How can a small protein cover an oily patch while also satisfying the positive charges beside it? That is the problem posed by this site on an archaeal ArnR1-like winged helix-turn-helix domain-containing protein, where leucines and prolines lie among arginines.

The target sequence: MSDIGIVLSNPLRAKIFKAICEGEDPENVAKRARIPTLLLKREIDFLIEKGIIELSDNRYVPTEKGRKIYESIEW

The starting design, an 83-residue minibinder: PLSEEEFFKKMDEIMKEVQKERPKDFAEAFLNALFDETDINLFTFKQMDLLNELEDELSKASEKERRKVARKYLKKLFFDENQ

Structure prediction before any mutation:
Amino acid sequence: MSDIGIVLSNPLRAKIFKAICEGEDPENVAKRARIPTLLLKREIDFLIEKGIIELSDNRYVPTEKGRKIYESIEW
Amino acid sequence: PLSEEEFFKKMDEIMKEVQKERPKDFAEAFLNALFDETDINLFTFKQMDLLNELEDELSKASEKERRKVARKYLKKLFFDENQ
């Protein structure tokens, strides 16, 4: 499955990823969408494992790969 | 697709395994196993609220009450028409 497909195939993952790319704290998105904390953690860990986001200065930010994915999606 | 009986038989087996392997972290371990077994990406806000309640109630439940708590919420999540 392509990197874009990995993000878009899961609506919750897409929402979390979009928020991270736009500089929003993913915990705020999880509160708005009522996403359980455990599920948020699972999706963040998955995005890190795939090299799409990273933890930098205690913030989740997109990697270069993540930025390319974000720019390729028509939100 | 699993019938309600087959689904709960599988959930009972998962609960037994989680209780054996991670009894101190039962709620977290069971929910992770549930997420592995189900496609939650289509869940509504109401279903997400039920998942949050399930996690909270399982964290508070004694070993004797875990099966009853889990079955209550799983029925609402997957087999209740008025979700």

All structures and binding changes here are computed rather than measured, reflecting how a prediction rates each variant's interface.

At the start, the binder's second helix lies against target L38, L39 and R42, a loop reaches target N10 and P11, and the third helix covers the area around target R34 and P36. Each variant builds on the best design so far.

## N32T

Would N32T, in the binder's second helix, help or hurt the interaction? It is predicted to hurt. Binder N32 rests against target L38 and hydrogen-bonds to target R42, whereas the threonine variant cannot be placed reliably. The shorter, branched side chain may fail to reach the arginine. N32 stays.

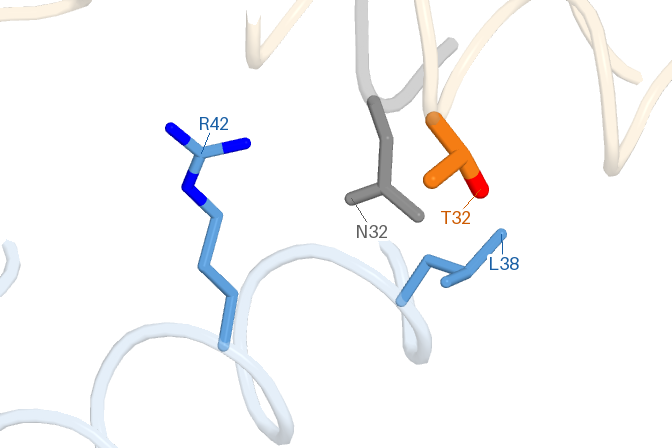
N32T beside target L38 and R42, with the old side chain gray, the new one orange and target residues blue. Each close-up shows one of several predicted models, with close polar atoms joined by dashes; a bond that most other predictions lack is treated as absent in the text.

## D49V and E55P

Is a variant with D49V and E55P, both in the third helix, likely to gain or lose affinity? It is expected to lose affinity. Binder D49 forms a salt bridge with target R34, while E55 has no lasting contact. Valine removes the charge and proline can break a helix, so either could explain why no clear binding arrangement emerges. Neither is kept.

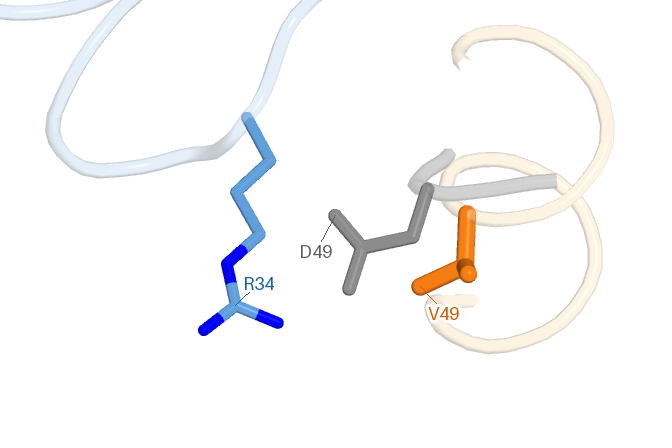
D49V with target R34.

## F45I and M48Y

Do the third-helix swaps F45I and M48Y improve affinity? No, predicted affinity is steady. Binder position 45 keeps target R34 but lets go of A33. Position 48 trades target L12 and R34 for I35 and P36, retaining L39. One kind of packing seems to replace another, and the starting design stands.

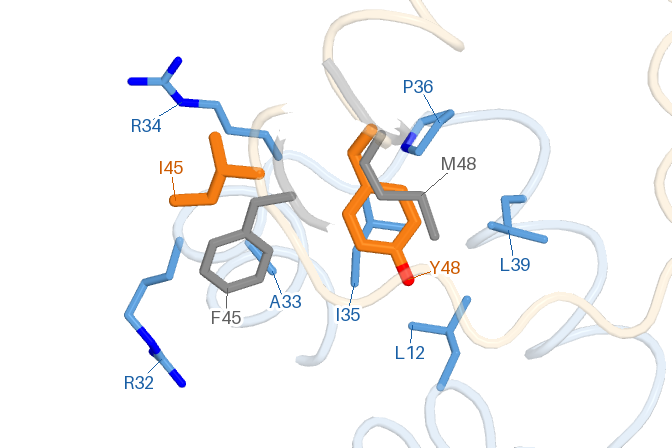
M48Y and F45I among target L12, A33, R34, I35, P36 and L39.

## F45Y

For binding, is F45Y an upgrade or a downgrade? The prediction is a sideways move. Tyrosine adds a hydroxyl to the ring and still meets target A33, though no longer R34. The swap is set aside.

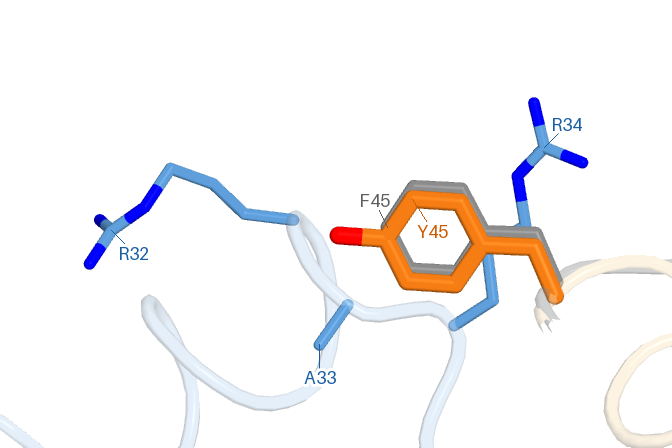
F45Y near target R32, A33 and R34.

## D36E and F45Y

Would pairing F45Y with D36E, in the second helix, help or hurt? The pair is predicted to hurt. Binder D36 makes a salt bridge with target R42, but this variant's placement is uncertain. Since F45Y alone is neutral, suspicion falls on glutamate, whose extra carbon may misplace the charge. Both swaps are dropped.

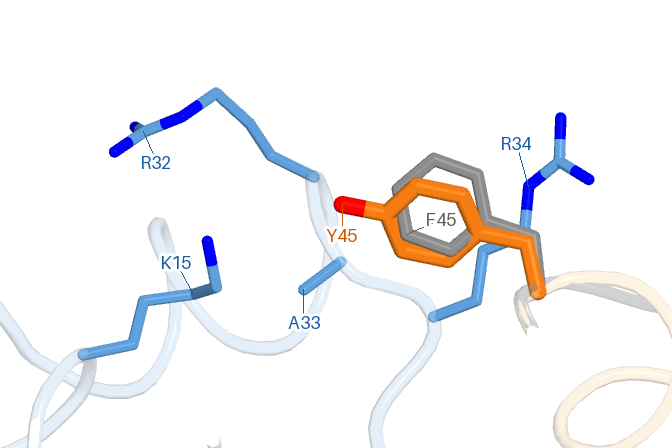
F45Y near target K15, R32, A33 and R34, with the variant laid onto the earlier design's pose.

## F35L

Is F35L, in the second helix, likely to gain or lose affinity? A large gain is predicted. Binder F35 lies against target L38, L39 and R42, while leucine keeps only R42. Elsewhere, binder E28 trades packing against target L38 for a salt bridge with K41. Binder N41 gains a backbone hydrogen bond with target N10, which binder L42 now touches too, while contacts with target P11 and A33 fade.

The smaller side chain may let the whole binder settle more comfortably. This becomes the best design so far.

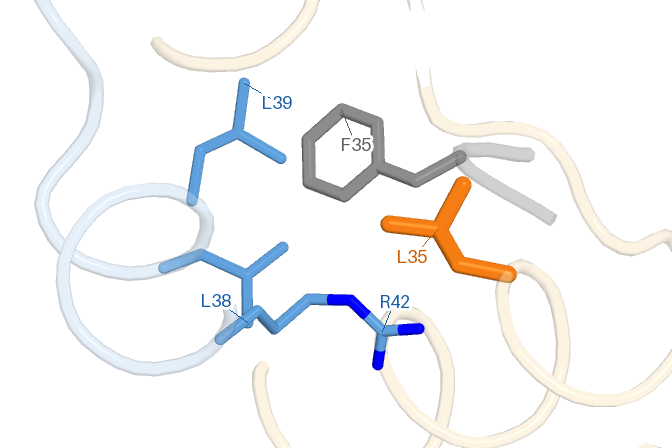
F35L beside target L38, L39 and R42.

## N41Y

Can you tell whether the loop swap N41Y improves affinity? Predicted affinity drops sharply. Binder N41 has a backbone hydrogen bond with target N10, and with tyrosine there is no dependable fit. The ring may crowd the site, or the loop may need a turn that asparagine adopts more easily. N41 remains.

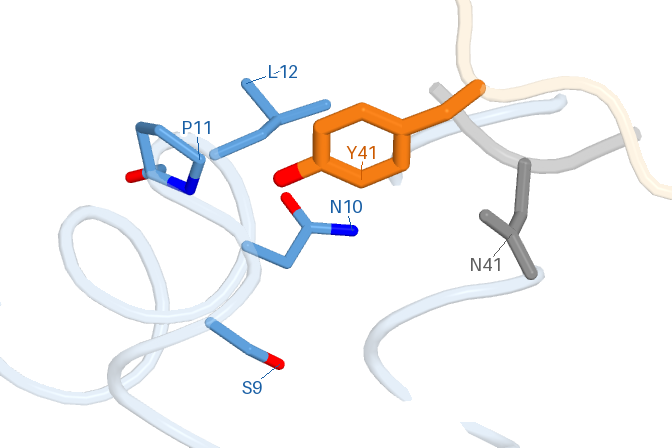
N41Y with target S9, N10, P11 and L12.

## D36Q

Is D36Q an upgrade or a downgrade for binding? It is a steep computed downgrade. Neutral glutamine cannot reproduce aspartate's salt bridge with target R42, and the binder finds no convincing position. That charge pair looks like an anchor, and D36 stays.

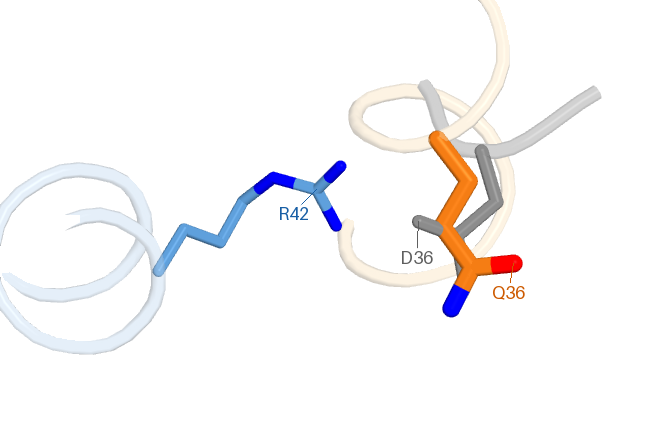
D36Q beside target R42, with the variant superimposed on the earlier design's pose.

## D36W and F43I

Would D36W with the loop swap F43I help or hurt? They are predicted to hurt badly. Tryptophan removes the charge facing target R42, and isoleucine replaces a ring resting on target L39. The new complex is too uncertain to read. Losing aspartate may suffice, as D36Q suggests, but F43I's share is unknown. Neither carries forward.

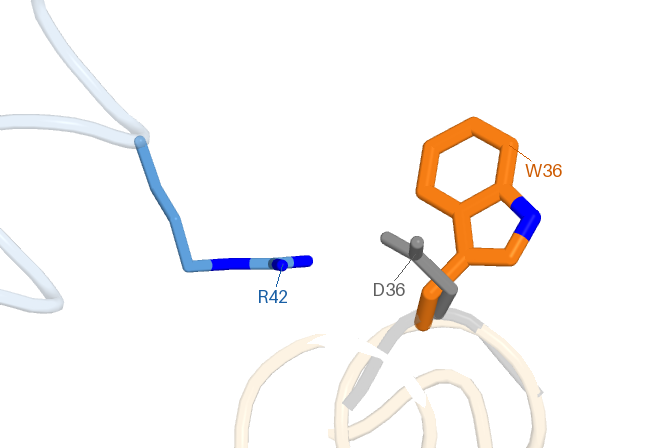
D36W beside target R42, with the variant placed in the earlier design's pose.

## F45Q

Should we expect F45Q to gain or lose affinity? It is predicted to gain. Binder F45 now only grazes target A33 and R34, whereas glutamine hydrogen-bonds to the A33 backbone and lies against R34. Exposed backbone plausibly suits an amide better than a ring.

Binder L35 also picks up target L38 and L39, although binder E28 loses its salt bridge and N32 its backbone hydrogen bond to target R42. F45Q joins F35L in the best design so far.

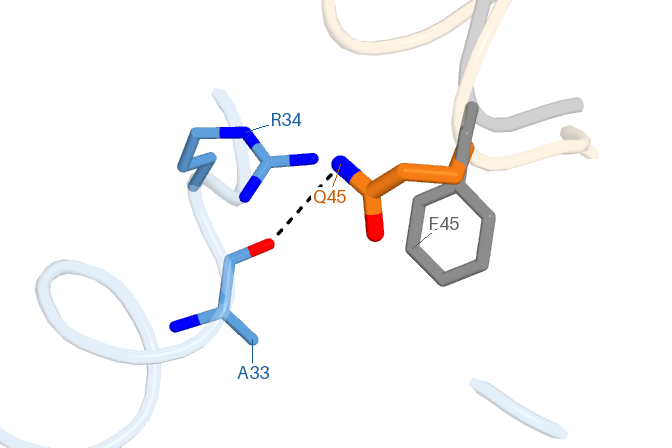
F45Q with target A33 and R34.

## E28I

Does E28I, in the second helix, improve affinity? No, modelled affinity holds. Binder E28 merely brushes target L38 at this stage, and isolatine contact is no better: the new side chain finds no steady partner. E28 stays.

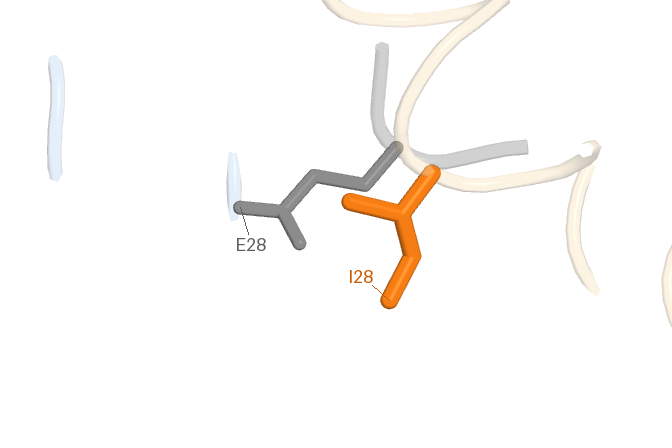
E28I, with no target residue close enough to be drawn.

## N32T on the current design

With F35L and F45Q in place, is N32T an upgrade or a downgrade? It is predicted to be neither. Threonine only skims target L38 and R42, giving up asparagine's packing and hydrogen bond, while binder E28 takes over from L35 against target L38. The improved interface may absorb a swap that the starting design cannot. N32 is retained.

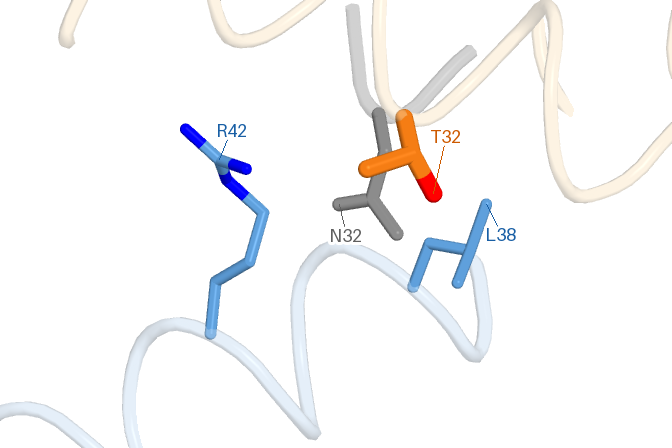
N32T near target L38 and R42.

## F43Y

Would the loop swap F43Y help or hurt? Neither, really, in the prediction. Both rings lean on target L39, and the hydroxyl appears to add nothing. The binder keeps F43.

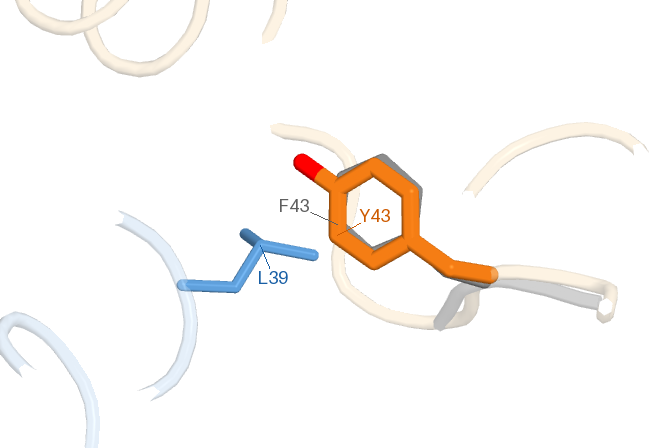
F43Y beside target L39.

## D39G and L42N

Are the loop swaps D39G and L42N likely to raise or lower affinity? They are expected to raise it. Binder position 39 has no steady contact before or after. Binder L42 sits against target N10, while asparagine only brushes S9, N10 and P11.

Binder E28 regains its salt bridge with target K41, and binder N32 its backbone hydrogen bond with target R42, as binder L35 leaves target L38 and L39. The local contacts do not explain the gain, though glycine and asparagine may ease the loop's turn. Both carry forward, and neither can be credited alone.

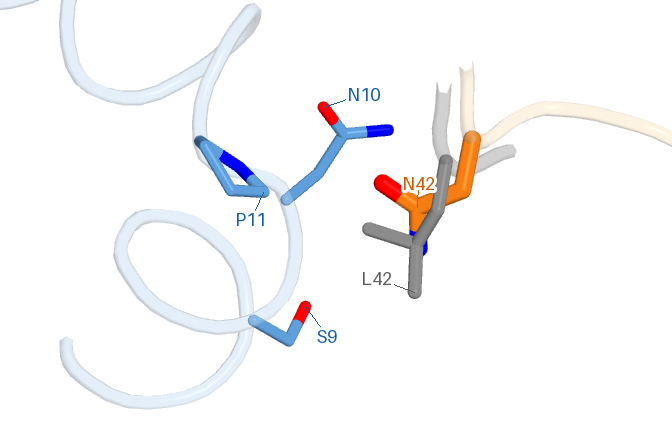
L42N near target S9, N10 and P11.

## M48E and N52D

Could you say whether M48E and N52D, in the third helix, improve affinity? Computed affinity falls steeply. Binder M48 nestles among target L12, I35, P36 and L39, while binder N52 touches target P36 and hydrogen-bonds to the R34 backbone. The variant has no trustworthy placement. Glutamate would put a charge in an oily pocket, and aspartate lacks asparagine's hydrogen-bond donor, so either may be responsible. Both are discarded.

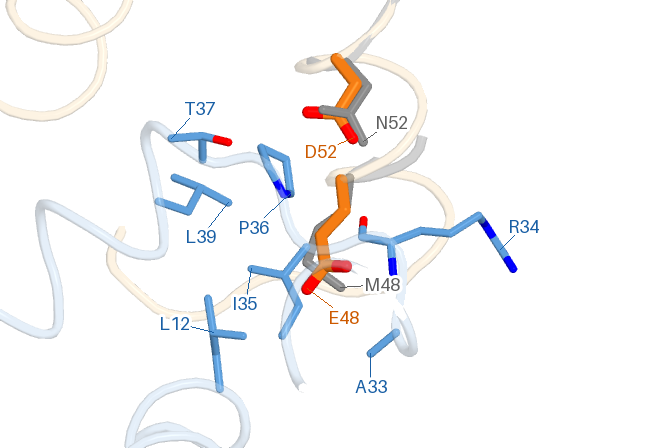
M48E and N52D near target L12, R34, I35, P36 and L39, with the variant laid onto the earlier design's pose.

## L35R

For binding, is L35R an upgrade or a downgrade? It is a large predicted downgrade. Binder L35 rests against target R42, while arginine instead touches target L38 and forms a salt bridge with target D45. Meanwhile, target R42 loses its hydrogen bonds with binder N32 and its salt bridge with binder D36. The new charge pair apparently cannot repay that loss, so L35 stays.

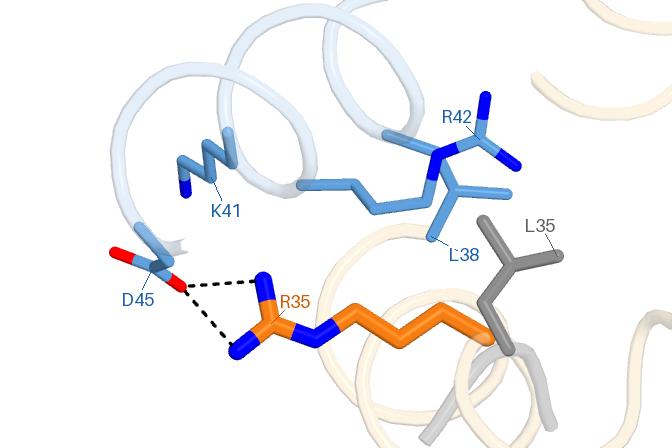
L35R with target L38, K41, R42 and D45, with the old binder laid onto the new pose.

## What the target asks for

The best design overall carries F35L, D39G, L42N and F45Q. Its interface is modelled with confidence, and it is predicted to bind far better than the start.

Its sequence: PLSEEEFFKKMDEIMKEVQKERPKDFAEAFLNALLDETGINNFTQKQMDLLNELEDELSKASEKERRKVARKYLKKLFFDENQ

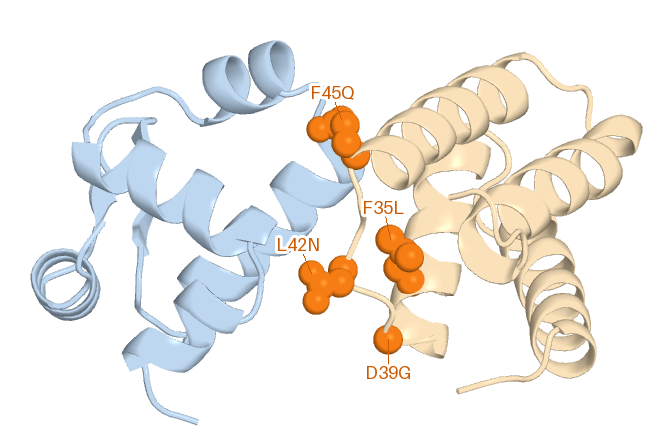
The final complex, with the target pale blue, the binder pale orange and side chains that differ from the start as orange spheres.

The predictions favor a binder arranged around target R42, with aspartate at binder position 36 for the salt bridge and leucine, rather than phenylalanine or arginine, at 35. Binder N32 adds hydrogen bonding there, though an improved design tolerates threonine. The salt bridge from binder E28 to target K41 appears optional.

In the binder's loop, they favor asparagine at 41 and the pairing of glycine at 39 with asparagine at 42, and accept phenylalanine or tyrosine at 43. In the third helix, they favor glutamine at 45 for the target's backbone. Paired swaps also suggest keeping a large uncharged side chain at 48, aspartate at 49 and asparagine at 52. Binder L31 and L51 supply oily packing but are untested.

The changes to avoid, on these predictions, are those that disturb the partners of target R42 or put a bulky ring at binder position 41, and probably those that bury a charge at 48 or place proline within the third helix.